# Exploring an antibody interface on a phosphohistidine phosphatase

The target is a putative phosphohistidine phosphatase from Actinomycetes: MPTLLLIRHAKSVWPHDEPDDQRRDLAPRGRRQAPEVGRWLHGSGLAPALAVVSPATRAQKTWELIAPELDAEVEVRTEPAAYAFSGEQIIDLVRALPADVECAAIVGHNPALEELAELLTGESVRLVTSALAVVQVPEFATAGDGGGTLRSAGRPASEDLQLRPF

The starting binder is an antibody Fv: VH: QVQLLESGAELARPGASVKLSCKASGYTFRRSSMQWVRQRPGQGLEWIGAIFPYIGKTRYSQKFKGKATLTADTSSSTASMQLSSLASEDSAVYYCARGSRLMGYWGQGTSVTVSS VL: DIQMTQSPSSLSASLGGKVTITCKANQDIEDSVAWYQHKPGKGPRLLIYYDFNLASGISSRFSGSGSGRDYSFSISNLEPEDAATYYCLQIFTQSQTFGGGTKLEIK

The predicted pose of the binder on its target:
């Protein structure tokens, strides 16, 4: 059963500091918190083989800060479709993930990632900046029927982000 | 083109139950949560709960546990809320709204009047 | 359930002016606030989500900010159509909570 990591980008500057949404960069808090996601994934044995990353600056920079902490080689795909704000806009990315990948990440935005987590598992989650959901699905190609399992959700420094038994 | 069409006004006696419906169109009903909100006369908005239609998973405000029961019928694209043991304080306008946690699309509201 | 204390309960302002409305949670809610507009006879309308993001089709005259427990919402260059009741909503927990509302009148 493959694992899907739904990673919300880290804390970003406010819109008045950068009016072009796609170009908004990380704030200092975001630069501190993003590596924590990578360290948590490494320590949990959840380094993905493939990361699908939104082209937005804040998502790209979040992944750039996560990746060195994984101590693993990760194929990165920048996908315009991951710059999405609804779960229905992004479910097709999940279904297109290679069947032989056991762990993949999507780095993106809310509400799309929260909606996607609910569509995959039937559970409502709140993904704050630098938070992730760890989801297991029977297979990527048929994902979106609520048949997946939410293993954990939260920010690495949160008590909420702990792996649940199956 | 998302539309949420709520059922008509209800007049009920204290102690009775009513079932309100919300018919959705313009999106894939089973793939998006439906939420319920009420507004009593002269009061603010109150969040009641939500249902994810595909598997029927629900969440409720603590205040409305035991008062409201949310269901969904994916074959008719209809969400429903049953209000039980009605009292005068349940007189309100009840809204359905689409979204996982945000409520971006709303019904027109259904008036419920509880009087003896 | 989280308590959301919204202030003020009502206010009156002149056309072209600016108003600010606040919500305070009884615990940290991690930038998990949305803002709604409600006019009589209509369903509410989402204006701002996750503190500062404009909903689709919403004017940049609306803005939001805040962190932790303290959140604010502003309308600049007030127009007659802005007369409405405004609500914050915390979406941090499974059981969501509206603030008490702020009725805005335009003079």
């Amino acid at each position: 059963m493959p694992t899907l990591l739904l990673i919300r980008h880290a804390k970003s500057v406010w819109p008045h500091d950068e009016p072009d949404d796609q170009r908004r960069d990380l704030a200092p808090r975001g630069r501190r918190q993003a590596p924590e996601v990578g360290r948590w994934l490494h320590g949990s044995g959840l380094a993905p083989a493939l990361a699908v990353v939104s082209p937005a600056t804040r998502a790209q920079k979040t992944w750039e800060l996560i990746a060195p902490e994984l101590d693993a080689e990760v194929e990165v795909r920048t996908e315009p479709a991951a710059y999405a704000f609804s779960g229905e806009q992004i479910i097709d990315l999940v279904r297109a993930l290679p069947a032989d990948v056991e762990c993949a990440a999507i780095v993106g935005h809310n509400p799309a990632l929260e909606e996607l987590a609910e569509l995959l598992t039937g559970e409502s989650v709140r993904l704050v900046t630098s938070a992730l959901a760890v989801v297991q699905v029977p297979e990527f190609a048929t994902a979106g029927d609520g048949g997946g399992t939410l293993r954990s959700a939260g920010r690495p420094a949160s008590e909420d982000l702990q792996l649940r038994p199956f | 083109q998302v539309q949420l069409l709520e059922s008509g006004a209800e007049l009920a006696r204290p102690g009775a139950s009513v079932k309100l419906s919300c018919k959705a169109s313009g999106y894939t009903f089973r793939r998006s949560s439906m939420q319920w909100v009420r507004q009593r006369p002269g009061q603010g908005l109150e969040w009641i709960g939500a249902i994810f239609p595909y598997i029927g998973k629900t969440r409720y405000s603590q205040k409305f546990k035991g008062k409201a029961t949310l269901t969904a019928d994916t074959s008719s694209s209809t969400a429903s809320m049953q209000l039980s043991s009605l009292a005068s304080e349940d007189s309100a306008v009840y809204y359905c709204a689409r979204g996982s946690r945000l409520m971006g699309y709303w019904g027109q509201g259904t008036s419920v009047t509880v009087s003896s | 359930d989280i308590q959301m204390t919204q202030s003020p309960s009502s206010l009156s302002a002149s056309l072209g002016g600016k108003v600010t409305i606040t919500c305070k949670a009884n615990q940290d809610i991690e930038d998990s606030v949305a803002w709604y507009q409600h006019k009589p006879g209509k369903g509410p309308r989402l204006l701002i989500y996750y503190d500062f993001n404009l909903a689709s089709g919403i004017s940049s005259r609306f803005s939001g900010s805040g962190s932790g427990r303290d959140y604010s919402f502003s309308i600049s260059n007030l127009e007659p159509e802005d007369a409405a009741t405004y609500y914050c909503l915390q979406i941090f927990t499974q059981s969501q909570t509206f603030g008490g509302g702020t009725k805005l009148e335009i003079k």

VH sits against the target's helical stretch from Glu115 to Leu119 and the following loop, while VL reaches Pro111, Arg126 and Trp14. Binder residues are marked VH or VL and numbered sequentially along each chain; unmarked residues are the target's. All structures and binding outcomes here come from computation, not experiment.

## VL Y50T

VL Tyr50, in CDR-L2, rests against Asn110, Pro111 and Arg126 and hydrogen-bonds to Glu114. Does threonine compromise predicted binding relative to the starting design?

Result: Yes, severely. Threonine only grazes Arg8, and is probably too short to replace the ring's packing or reach Glu114.

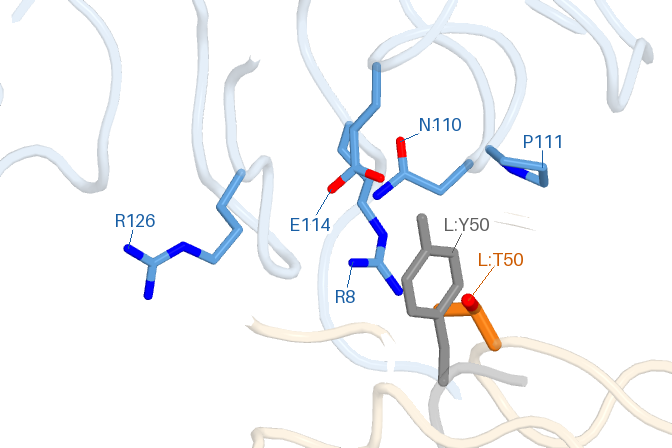
VL Y50T near Asn110, Pro111, Glu114 and Arg126, with the old side chain gray, the new one orange and target residues blue. Each close-up shows one of several predicted models, with close polar atoms joined by dashes; only those that persist from model to model count as bonds in the text.

## VH R31Y + VL E30G

VH Arg31, in CDR-H1, touches Leu119 but lies near the like-charged Arg95. VL Glu30, in CDR-L1, contacts Val128 and forms a salt bridge with Arg155. Is the target predicted to be bound less tightly after both substitutions?

Result: No, about equally tightly. VH Tyr31 meets Glu88 and Leu119 and hydrogen-bonds to Arg95, while VL Gly30 loses the salt bridge. A gain and a loss may cancel. The starting design remains the current lead.

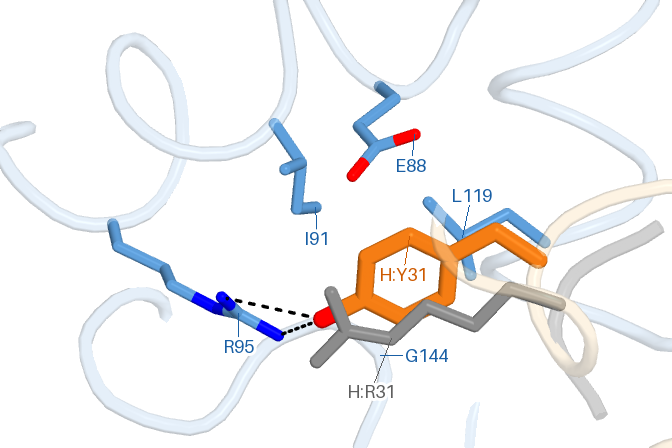
VH R31Y beside Glu88, Arg95 and Leu119.

## VH S100L

VH Ser100, in CDR-H3, nestles against Glu115 and hydrogen-bonds to Glu118. Will leucine let the modelled binder engage the target more strongly?

Result: No, far less strongly. No reliable bound arrangement emerges. Leucine lacks the hydroxyl and plausibly crowds this acidic spot.

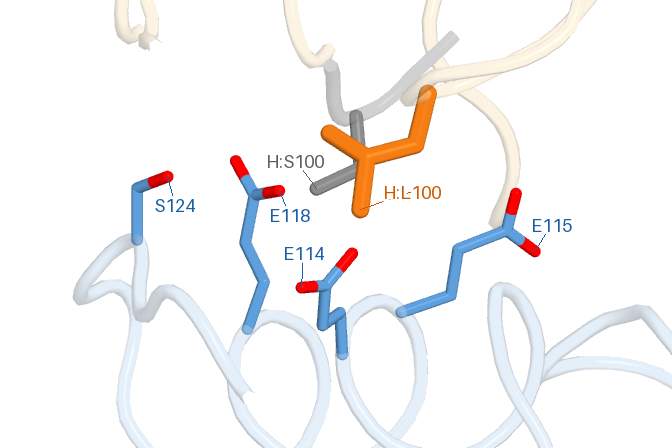
VH S100L with Glu114, Glu115 and Glu118.

## VL Y50R

Arginine now replaces VL Tyr50, the ring beside Pro111 and Glu114. What's that likely to do to predicted binding?

Result: Likely diminish it greatly. The binder's placement becomes uncertain. Arginine could in principle pair with Glu114, but together with the threonine variant, this suggests that the aromatic ring matters.

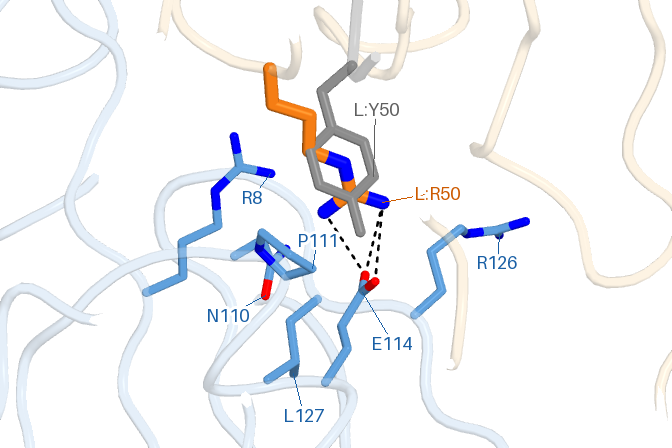
VL Y50R among Asn110, Pro111, Glu114 and Arg126.

## VH R31Y + VH Y54L

This variant replaces VH Arg31, near Arg95, and VH Tyr54, which lies against Asp145 and Gly146 from CDR-H2. Were the binder to carry both substitutions, how would it fare in the prediction?

Result: Likely better than the current lead, which it replaces. VH Tyr31 hydrogen-bonds to Arg95 and the Gly144 backbone, and VH Thr28 gains hydrogen bonding to Glu88. VH Leu54 just brushes Leu119 and Gly144. Relief of charge repulsion may help, but neither substitution is tested alone.

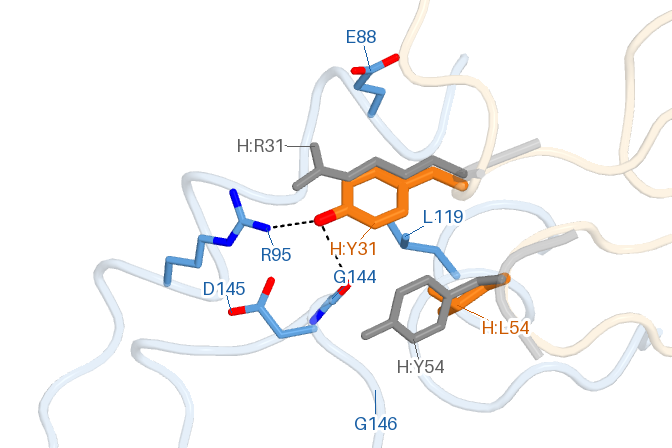
VH R31Y + VH Y54L around Arg95, Leu119, Gly144 and Asp145.

## VH S33G

VH Ser33, in CDR-H1, hydrogen-bonds to Glu118. Does glycine compromise computed binding relative to the current lead?

Result: Yes, it does. Glycine keeps no stable contact with the target, suggesting that the serine hydroxyl is a useful partner for the carboxylate.

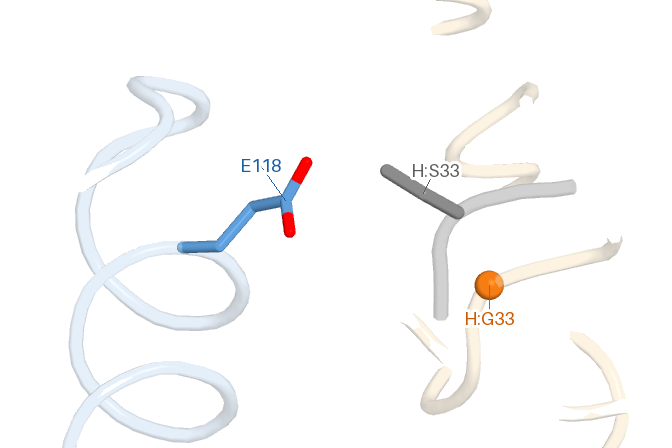
VH S33G opposite Glu118.

## VL Q94D

VL Gln94, in CDR-L3, hydrogen-bonds to the Ser124 backbone. Is the target expected to be bound less tightly with aspartate here?

Result: No, about equally tightly. The shorter aspartate makes no lasting contact, so that hydrogen bond seems dispensable. The current lead keeps glutamine.

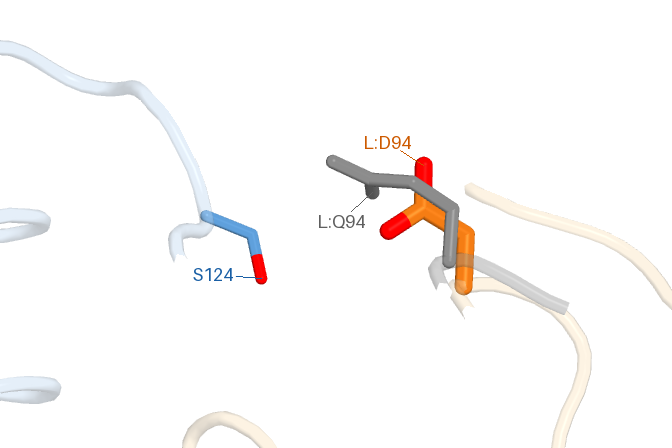
VL Q94D next to Ser124.

## VH S100Y

Tyrosine replaces VH Ser100, the small residue against Glu115 and Glu118. Will it let the binder engage more strongly in the model?

Result: No, much less strongly. As with leucine, the complex cannot be placed with confidence. Tyrosine offers a hydroxyl, so limited room is the likelier shared explanation.

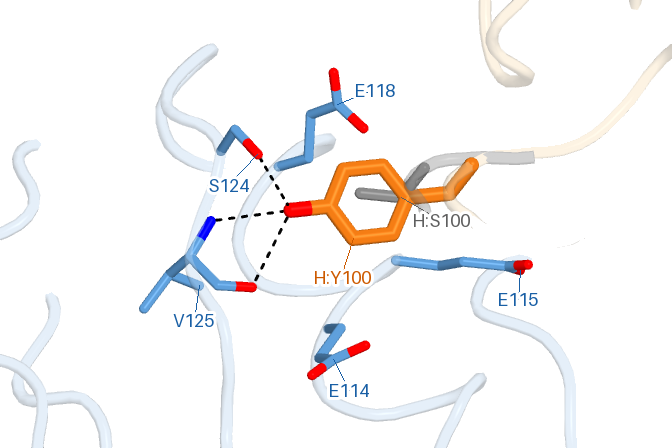
VH S100Y near Glu114, Glu115 and Glu118.

## VH L54R

In the current lead, VH Leu54 only skims Leu119 and Gly144. What's arginine likely to do to predicted binding?

Result: Likely enhance it, and this variant becomes the current lead. Arginine hydrogen-bonds to the Leu119 backbone. Carbonyls at the end of a helix often lack partners, which may suit a long, positively charged donor.

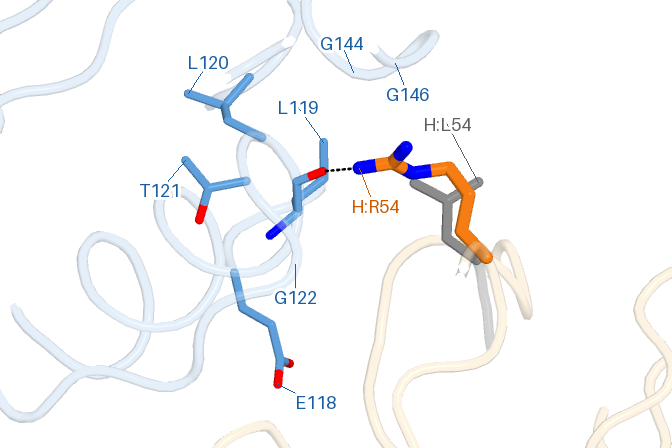
VH L54R by Leu119, Leu120, Gly122 and Gly144.

## VL E30Y

VL Glu30 still touches Val128 and pairs with Arg155. Were the binder to carry tyrosine here, how would its computed binding compare?

Result: Likely better than the current lead, so tyrosine is carried forward. It lies against Val128 and Leu161 and hydrogen-bonds to Asp160. These contacts apparently outweigh the salt bridge, though shifts elsewhere, including new packing against Phe85, may contribute.

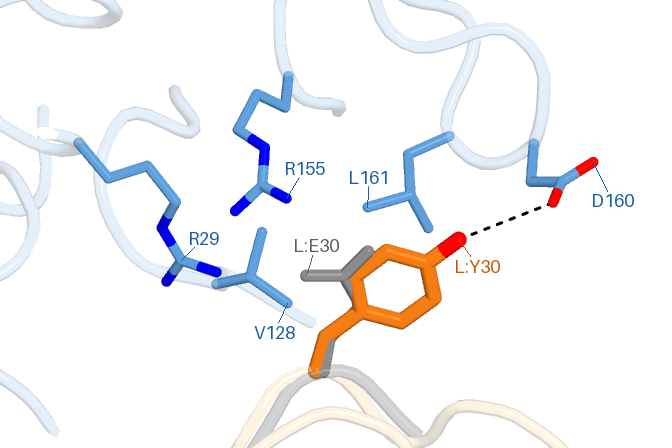
VL E30Y with Val128, Arg155, Asp160 and Leu161.

## VL F92A

In the current lead, VL Phe92 of CDR-L3 contacts Arg126, Val128 and Leu161, and its backbone hydrogen-bonds to Arg126. Does alanine compromise predicted binding?

Result: Yes, badly. Alanine retains only a glancing contact with Arg126, and VL Tyr30 loses touch with Val128. The two rings probably cover this hydrophobic patch together.

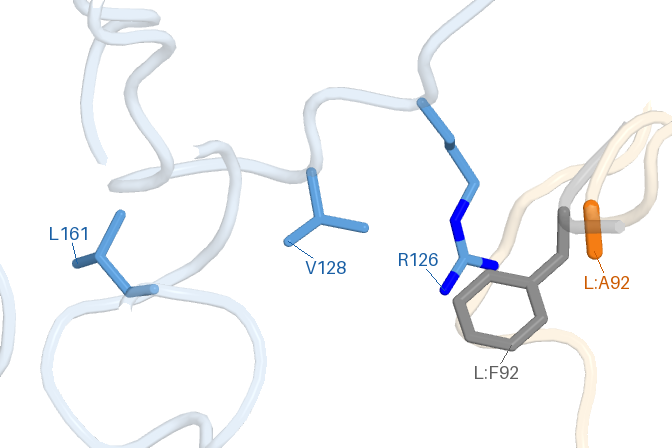
VL F92A facing Arg126, Val128 and Leu161.

## VH F52V + VH L102M

VH Phe52, in CDR-H2, covers Glu118, Leu119 and Gly122, while VH Leu102, in CDR-H3, meets Phe85 and Pro111. Will the modelled target be bound less tightly after both substitutions?

Result: Yes, far less tightly. Valine keeps only Glu118 and methionine only Pro111. Reduced hydrophobic contact is a likely cause, but the blame cannot be assigned to either substitution.

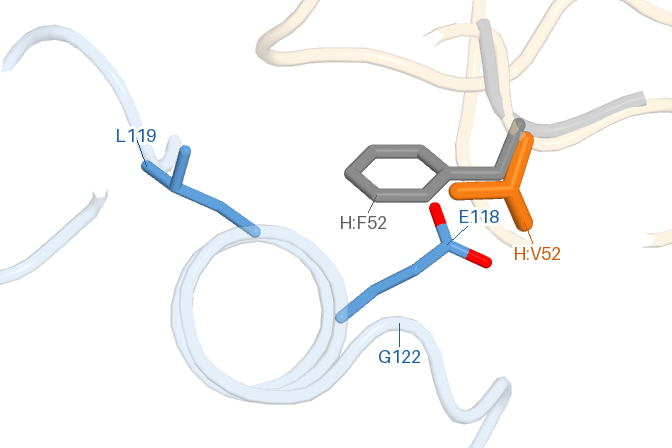
VH F52V against Glu118, Leu119 and Gly122.

## VH R59L

VH Arg59, in CDR-H2, leans on Ser124. Is leucine expected to let the binder engage more strongly?

Result: No, far less strongly. Leucine holds no steady contact, and nearby VH Lys57 loses its salt bridge to Glu123. Arginine may help position this loop, since its own modest contact hardly explains so large a drop.

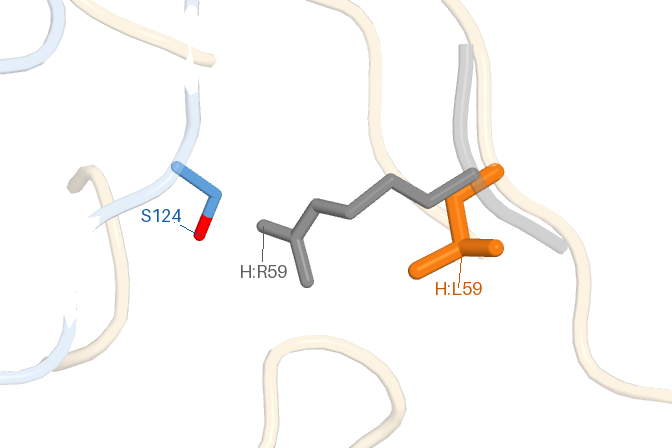
VH R59L near Ser124.

## VL Y49N

VL Tyr49, a framework residue, sits against Phe85 and Pro111. What's asparagine likely to do to computed binding?

Result: Likely diminish it sharply. Asparagine falls out of contact, and VH Ser100 loses its packing against Glu115 and Glu118. A small polar amide seems a poor match for this nonpolar surface.

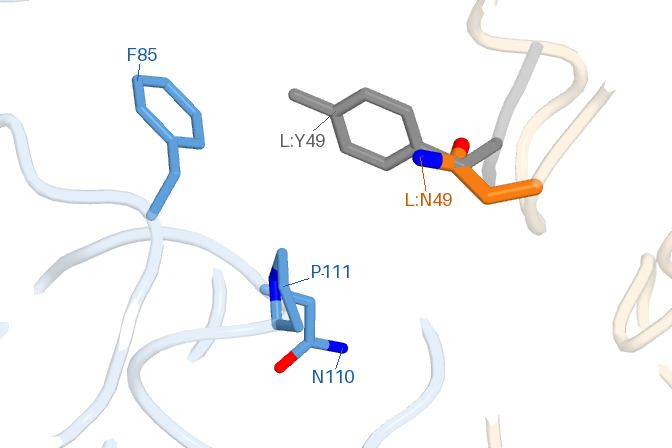
VL Y49N beside Phe85, Asn110 and Pro111.

## The best design and what this target wants

The best design carries VH R31Y + VH Y54R + VL E30Y. It has a confidently modelled interface and is predicted to bind far better than the starting design.

Its sequence is: VH: QVQLLESGAELARPGASVKLSCKASGYTFRYSSMQWVRQRPGQGLEWIGAIFPRIGKTRYSQKFKGKATLTADTSSSTASMQLSSLASEDSAVYYCARGSRLMGYWGQGTSVTVSS VL: DIQMTQSPSSLSASLGGKVTITCKANQDIYDSVAWYQHKPGKGPRLLIYYDFNLASGISSRFSGSGSGRDYSFSISNLEPEDAATYYCLQIFTQSQTFGGGTKLEIK

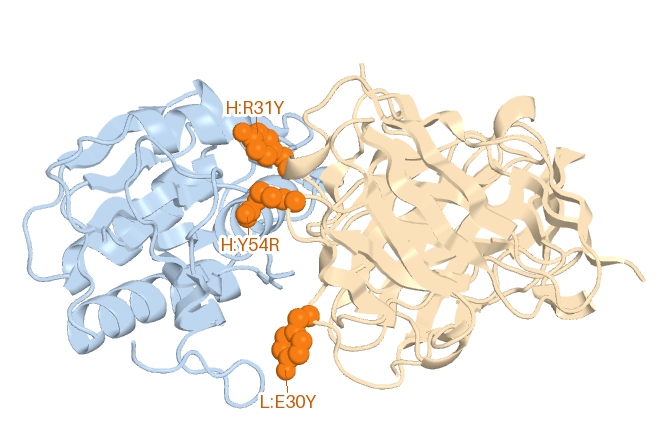
The final complex, with the target pale blue, the binder pale orange and side chains that differ from the start as orange spheres.

The predictions favor aromatic rings on the target's nonpolar patches: VL Tyr49 and VL Tyr50 around Pro111, and VL Tyr30 and VL Phe92 over Val128 and Leu161. Around Glu118, they favor small hydrogen-bonding side chains, namely the serines at VH 33 and VH 100. Arginine is preferred over leucine at both VH 54, where it reaches the Leu119 backbone, and VH 59.

VH Tyr31 beside Arg95, and VH Phe52 with VH Leu102, also look worth keeping, though their evidence comes only from paired substitutions. VL 94 appears more tolerant. The models argue against adding bulk at VH 100, stripping the side chain from VH 33, or giving up the rings at VL 49, VL 50 and VL 92.